# Mutations in an antibody Fv against a bacterial DUF3168 domain-containing protein

The binder covers a mostly helical surface of a bacterial DUF3168 domain-containing protein. A stretch near the N-terminus supplies lysine, arginine, glutamate and histidine side chains, and a later stretch adds a methionine, several small residues, another glutamate and a loop proline.

Target sequence: MNPKLAKWETRLHKLVREIDHHLENRYGDVWPLHPSRPKRGAAANPQYDGLFRVTAAFSAGYGSHLGPGYIVQIEIVTLSKVPADIREKIEQEAVDMLRAGLPEAFPGRELSVERDGPVFKIFGDLSID

Starting Fv: VH: QVQLQESGPGLVKPSQTLSLTCSFSGFSISKIFSMVGWIRQPSGKGLEWLAHINYEGGTYYNPSLKSRLTISKDTSKNQVSLKITSVTAADTAVYFCAHGRLLSRAFDYWGQGTLVTVSS VL: DIQMTQSTSSLSASVGDRVTITCRASQSITDDLNWYQQKPGKAVKLLIYYADVLASGVPSRFSGSGSGTDYTLTISSLQQEDFATYFCQQDDSLPFTFGQGTKLEIK

This is the structural model for those sequences.
């Protein structure tokens, strides 16, 4: 693995974990958990417990006009209906946190976050020297 | 411009409670991903992290002192406070407060430090 | 707890010298390593974070490197203002821990 890429992904995973913690603190008891979800704190990786599953993974960008980048997904894991306007507010809060955290995760890089269908994409200057 | 300044009693008797205040400007502790920590340095010795508090009010303590430490914030006054109970001569040190960002976990701005001496 | 060891407590050098300061962690830290500069009567200054990222306003003669357990701070051409004590710190896990410091003195 390229050492620089490994550093970026480690920092991005830290950012995603902090976003998950923030959403859990603020909204984690608003809806009942899906029956398959452990209570918050029961799993080592917070994407596997609580109300929120926040994940990030690299995508080469085939079929997306935004090109290669990191796909970020924010999932509210519940059987309850989540009103669309509330879902959009939660997603926008997460995107604002992504934008605030990117300079530390990818120092010196010009990056953007945009919706890409059902997910969000971090894209821009992801070149490896 | 980020600035932090520690204030404290200077001299404290053994078994008493040490109270420290960090006053800062140029940032808000409520800003997303912000944290404020306390680090101390006994004379001629290394640095020891004591505690920090984050923008959501989450508190974190060095386990070696955990039962004696309390960190709190007053967002409206731009202040963070630390209390250390049951002090001994081992608590004699220069005490620093510092701003950090949660992701990098580095302390990017420090105060000048305040000397606290524990003596009978 | 992760111990941070700076094997050299004091180092003498002249202006213009290339200086290397080392730091070793008792277990692997995934680049969660920061470097600080401390001068008497001055606030402690962050130099490097994430092992190799230069903090804002820090001169480019400072650089960080290393991985796993072994990390270094390099000053490529020592300046008069660089005589200070340098500390490493890990932030991989709590409690955050510091090396004991390396004092860089004028020769």

Binder residues are labelled VH or VL, and numbering runs sequentially along each chain. Every structure and binding outcome here comes from computation rather than experiment.

Candidate 1. VH Ile32 to Val and VH Gly58 to Glu are assessed together, and the verdict is a predicted gain. The starting Fv has no reliable placement on the target, whereas here VH Val32 rests against target Met97, and VH Glu58 lies against target His21 and hydrogen bonds to it. Neither mutation can be credited alone, and both are kept.

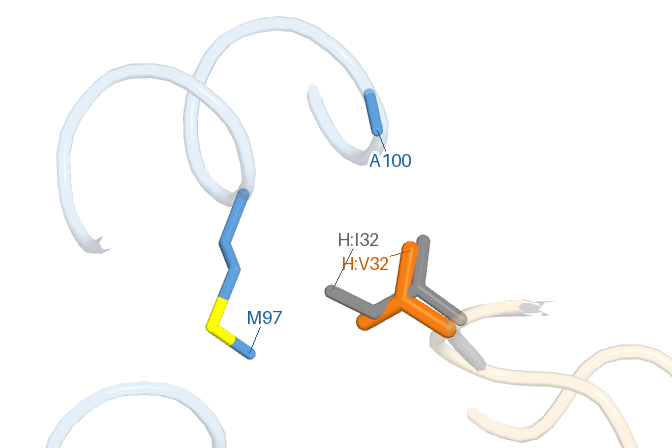
VH Ile32 to Val, with the old side chain in gray, the new one in orange, and target Met97 and Ala100 in blue. Each close-up shows one of several predicted models, with close polar atoms joined by dashes; a bond that most other predictions lack is treated as absent in the text.

Candidate 2. VL Asp52 to Glu with VL Val53 to Met is predicted to make a far poorer binder than the best design so far. In CDR-L2, VL Asp52 grazes target Lys7 and VL Val53 sits against target Pro107. With both lengthened, the Fv cannot be placed confidently. Crowding is possible, but either mutation could be responsible.

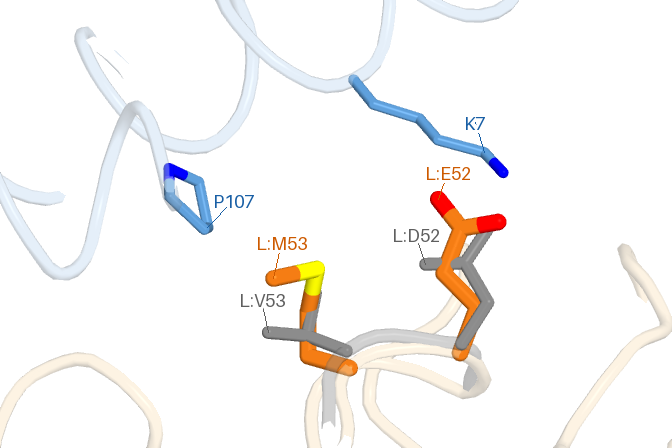
VL Asp52 to Glu and VL Val53 to Met, with target Lys7 and Pro107.

Candidate 3. The thing to know about VH Arg105 to Ser is that it leaves the predicted interaction about the same. The CDR-H3 arginine makes no consistent target contact, and the serine only brushes target Lys14. The VH Leu103 backbone gains a hydrogen bond to that lysine without clear benefit, so the arginine stays.

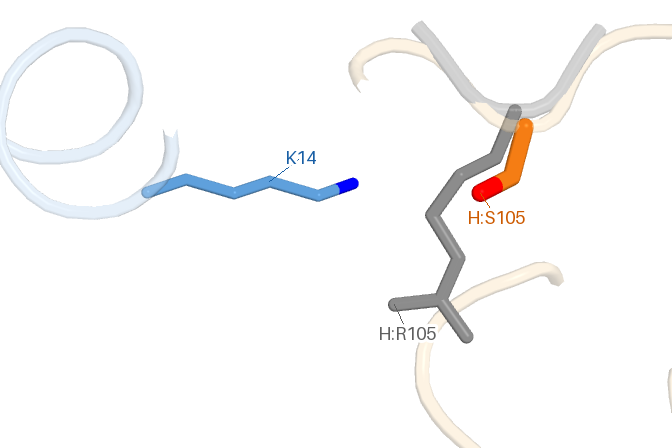
VH Arg105 to Ser, with target Lys14.

Candidate 4. In terms of predicted binding, VH Val32 to Leu is on par with the best design so far. The larger CDR-H1 side chain keeps the contact with target Met97 and also reaches target Ala100. Either aliphatic residue seems to suit this nonpolar patch, and valine is retained.

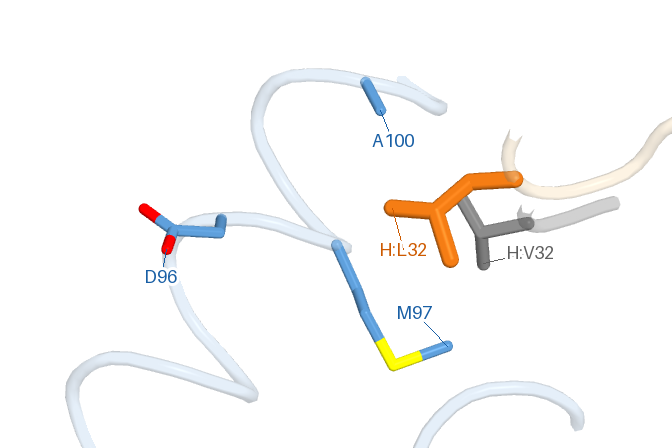
VH Val32 to Leu, with target Asp96, Met97 and Ala100.

Candidate 5. If VH Ala106 to Asn is applied, binding is expected to go up. Neither residue at this CDR-H3 position touches the target consistently. Elsewhere, new hydrogen bonds join VH Glu56 to target His22 and the VH Leu103 backbone to target Glu104, while VL Tyr49 meets target Pro107. The effect looks indirect, perhaps through loop shape, and the mutation is kept.

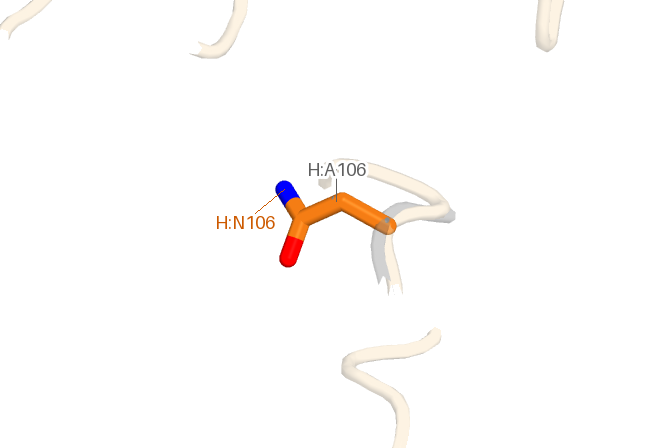
VH Ala106 to Asn, with no target residue near enough to draw.

Candidate 6. For VH Leu103 to His, the verdict is a large predicted loss. This CDR-H3 leucine nestles against target Leu15, Gly101 and Glu104, and its backbone hydrogen bonds to the glutamate. With histidine, no dependable binding arrangement emerges. A polar ring probably fits poorly where the leucine spans the two helical stretches.

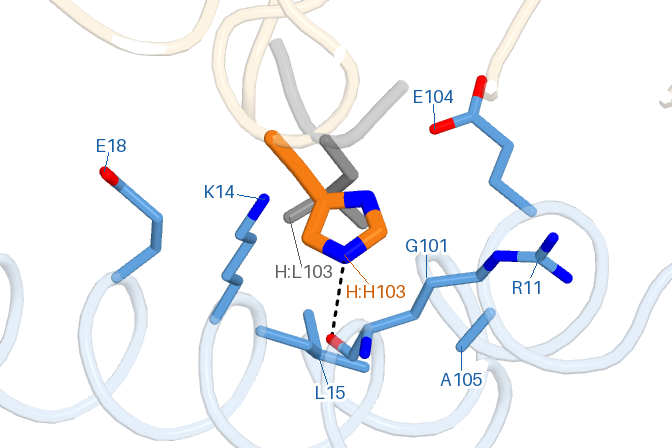
VH Leu103 to His, with target residues including Leu15, Gly101 and Glu104.

Candidate 7. VL Tyr50 to Met is modelled as a far poorer binder than the best design so far. The CDR-L2 tyrosine lies against target Arg11 and Pro107. Methionine keeps both contacts and adds a backbone hydrogen bond to target Lys7, so the contacts alone do not explain the drop.

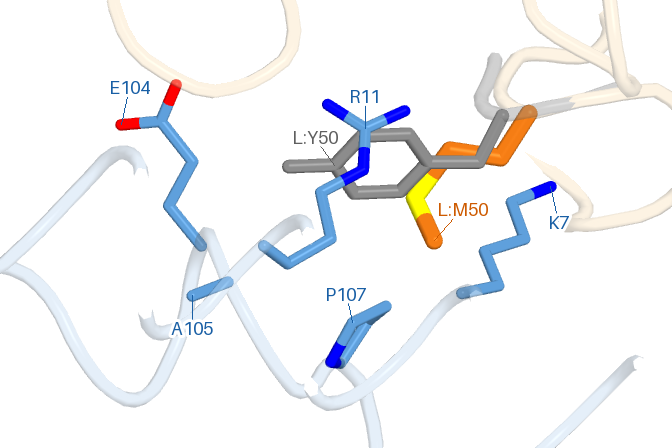
VL Tyr50 to Met, with target residues including Lys7, Arg11 and Pro107.

Candidate 8. VL Tyr50 to Val greatly weakens the predicted interaction. The placement of the Fv becomes uncertain, leaving no new contacts to interpret. A short, branched side chain may be unable to cover target Arg11 and Pro107 as the flat ring does.

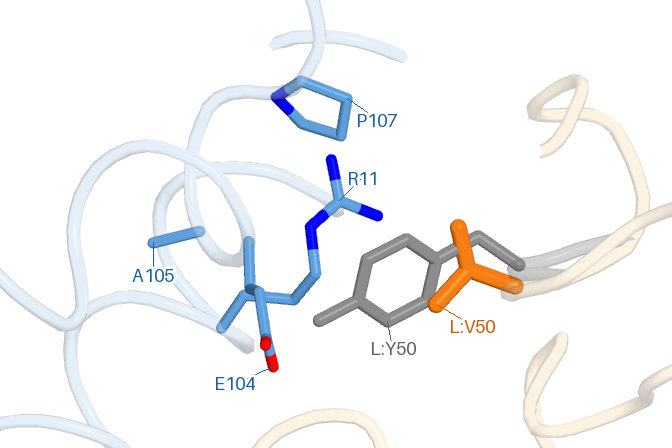
VL Tyr50 to Val, with target Arg11, Glu104, Ala105 and Pro107.

Candidate 9. In modelled binding, VL Tyr50 to Asp is far inferior to the best design so far. Aspartate stays against target Arg11, forms a salt bridge with it and makes a backbone hydrogen bond to target Lys7, which also pairs with VL Asp52. However, this position and VL Tyr49 both lose target Pro107, and the VH Leu103 backbone loses its bond to target Glu104. The three replacements together suggest that the tyrosine ring supplies something that neither aliphatic bulk nor charge pairing replaces.

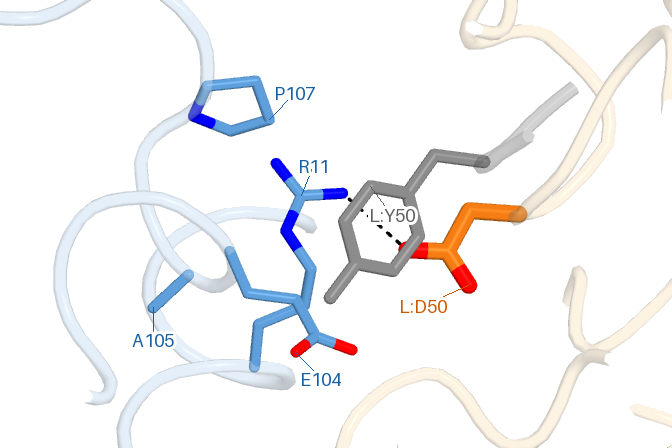
VL Tyr50 to Asp, with target Arg11, Glu104, Ala105 and Pro107.

Candidate 10. If VH Leu102 to Tyr is applied, predicted binding falls sharply. Both side chains contact target Glu18 from CDR-H3, but VH Ser104 no longer rests against target Glu104, nor VL Asp31 against target Lys7. The bulkier ring may shift how the whole Fv sits.

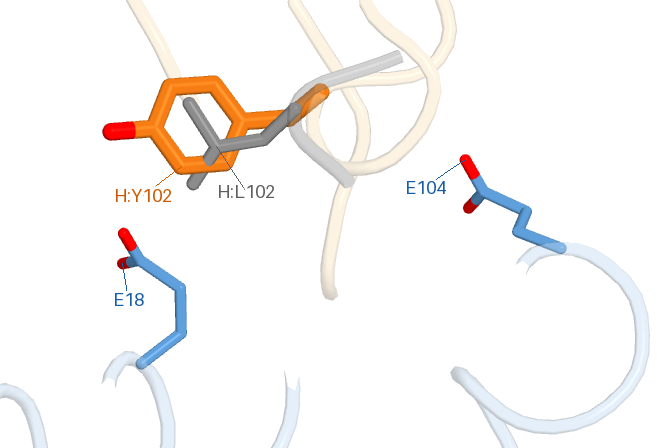
VH Leu102 to Tyr, with target Glu18 and Glu104.

Candidate 11. VH Tyr55 to Leu and VH Arg101 to Glu are assessed as a pair, and the verdict is a large computed loss. The CDR-H2 tyrosine touches and hydrogen bonds to target Glu18, while the CDR-H3 arginine lies against target Glu104. The mutant has no trustworthy placement. Losing the hydroxyl and setting one acid beside another could both contribute.

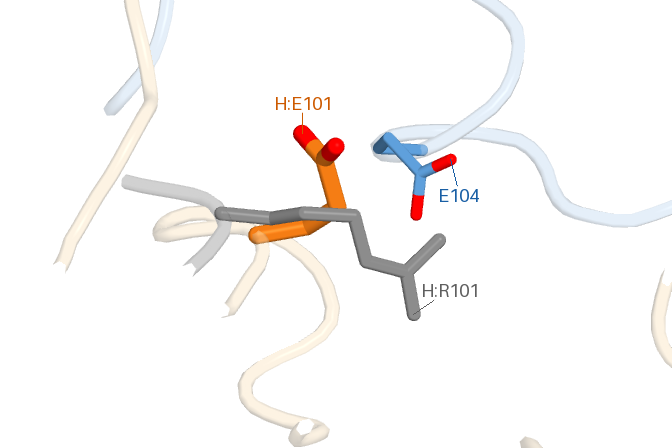
VH Arg101 to Glu, with target Glu104.

Candidate 12. VH Glu58 to Gln is expected to make a poorer binder than the best design so far. The CDR-H2 glutamate contacts and hydrogen bonds to target His21, whereas glutamine only skims target Asn25. Target Glu18 also loses its contact with VH Phe33 and its hydrogen bond from VH Tyr55. Since the two side chains are similar in size, the carboxylate probably matters beside the histidine.

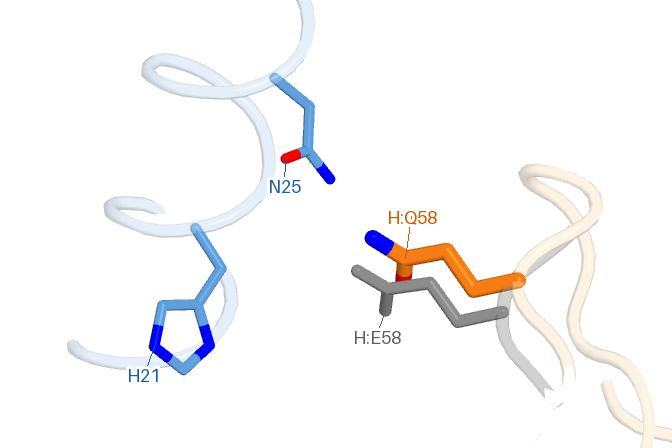
VH Glu58 to Gln, with target His21 and Asn25.

Candidate 13. The main point about VH Glu56 to Tyr is that it weakens the modelled interaction. This CDR-H2 glutamate hydrogen bonds to target His22 and Asn25, despite lying near the like charge of target Glu18. Tyrosine instead bonds to target His21 and leans on it and Asn25. VH Tyr55 switches its hydrogen bond from target Glu18 to His22, and VH Phe33 loses Glu18 too. This rearrangement apparently costs more than removing the repulsion gains.

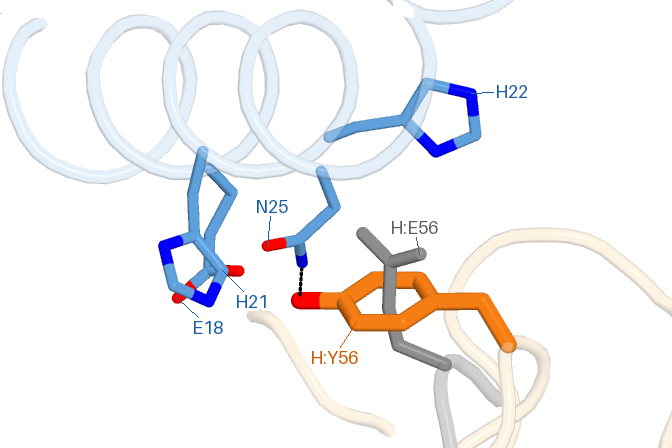
VH Glu56 to Tyr, with target Glu18, His21, His22 and Asn25.

Candidate 14. For predicted binding, VH Tyr55 to Lys is far inferior to the best design so far. Lysine could in principle pair with target Glu18, yet no convincing complex results. The ring contact and hydrogen bond that tyrosine offers this glutamate seem to matter more than an opposite charge.

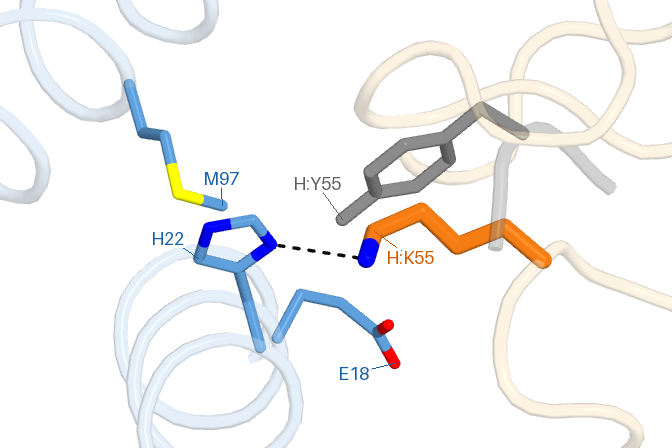
VH Tyr55 to Lys, with target Glu18, His22 and Met97.

Candidate 15. If VH Arg105 to Ser is applied again, now beside VH Asn106, predicted binding goes up. Where arginine has no lasting contact, serine hydrogen bonds to target Lys14, as does the VH Leu103 backbone, although VL Asp32 loses its salt bridge to that lysine. Only VH Asn106 distinguishes this design from candidate 3, so that neighbour may help position the serine. The mutation is kept.

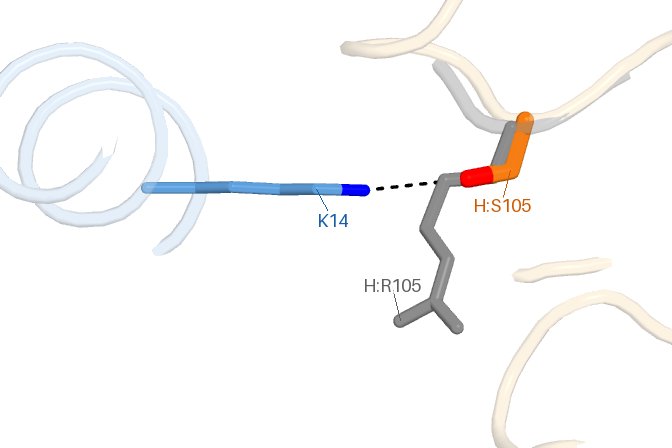
VH Arg105 to Ser, with target Lys14.

Candidate 16. For VL Asp91 to Gly, the verdict is a predicted gain. This CDR-L3 position has no stable target contact before or after, but the salt bridge between VL Asp32 and target Lys14 returns. Removing an acidic side chain may let that pair settle together. The mutation is carried forward.

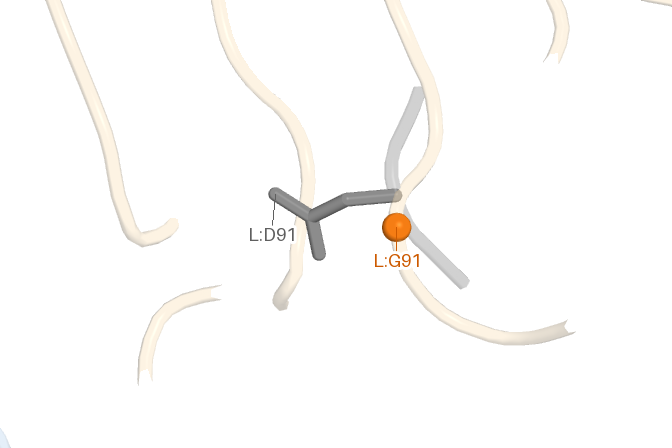
VL Asp91 to Gly, with no target residue near enough to draw.

Candidate 17. VH Tyr55 to Leu with VH Arg101 to Gly is predicted to make a far poorer binder than the best design so far. Leucine gives up the tyrosine's hydrogen bond to target Glu18 and its contact with target Met97, and glycine scarcely reaches target Glu104, the arginine's partner. The bond from VH Ser105 to target Lys14 and the salt bridge from VL Asp31 to target Arg11 also disappear, although VH Leu103 now leans on the lysine. VH Glu58 replaces VH Glu56 as the acid near target Glu18. The two mutations' shares of the loss cannot be separated.

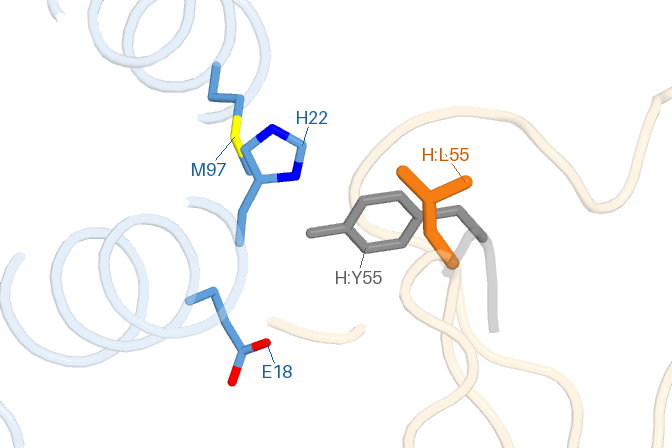
VH Tyr55 to Leu, with target Glu18, His22 and Met97.

The best design overall is candidate 16, which carries VH Ile32 to Val, VH Gly58 to Glu, VH Arg105 to Ser, VH Ala106 to Asn and VL Asp91 to Gly. Its interface is modelled with confidence, and its predicted binding is far better than that of the starting Fv.

Final Fv: VH: QVQLQESGPGLVKPSQTLSLTCSFSGFSISKVFSMVGWIRQPSGKGLEWLAHINYEGETYYNPSLKSRLTISKDTSKNQVSLKITSVTAADTAVYFCAHGRLLSSNFDYWGQGTLVTVSS VL: DIQMTQSTSSLSASVGDRVTITCRASQSITDDLNWYQQKPGKAVKLLIYYADVLASGVPSRFSGSGSGTDYTLTISSLQQEDFATYFCQQGDSLPFTFGQGTKLEIK

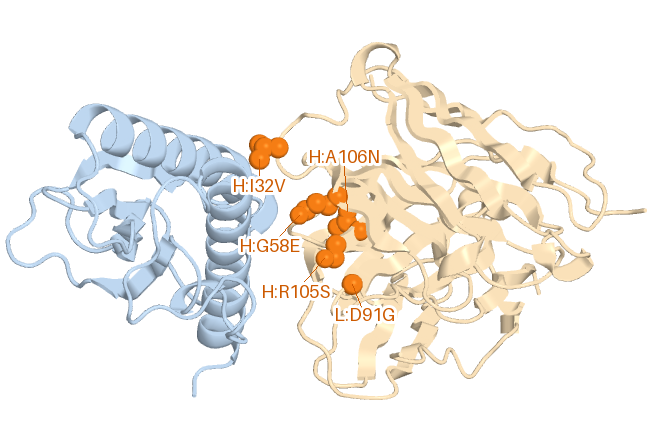
The whole final complex, with the target in pale blue, the binder in pale orange and the side chains that differ from the start as orange spheres.

Against this target, the predictions favor a nonpolar centre. VH Leu103 sits on target Leu15 and Gly101, VH Phe33 covers the same area and target Met97, and either valine or leucine serves at VH position 32. They also favor tyrosine at VH position 55, for target Glu18 and Met97, and at VL position 50, for target Arg11, Pro107 and the Glu104 backbone. VL Tyr49 and VL Val53 help cover the proline.

Around this centre, the favored design has matching polar groups. VH Glu56 and VH Glu58 face the target histidines, VL Asp31 and VL Asp32 pair with target Arg11 and Lys14, and VH Ser105 bonds to that lysine. VH Arg101 and VH Ser104 meet target Glu104. VH Asn106 and VL Gly91 appear to help indirectly.

The predictions argue against histidine at VH position 103, a bulky ring at VH position 102, removing either CDR-H2 glutamate, and replacing VH Tyr55 or VL Tyr50, even with a charge that complements the target.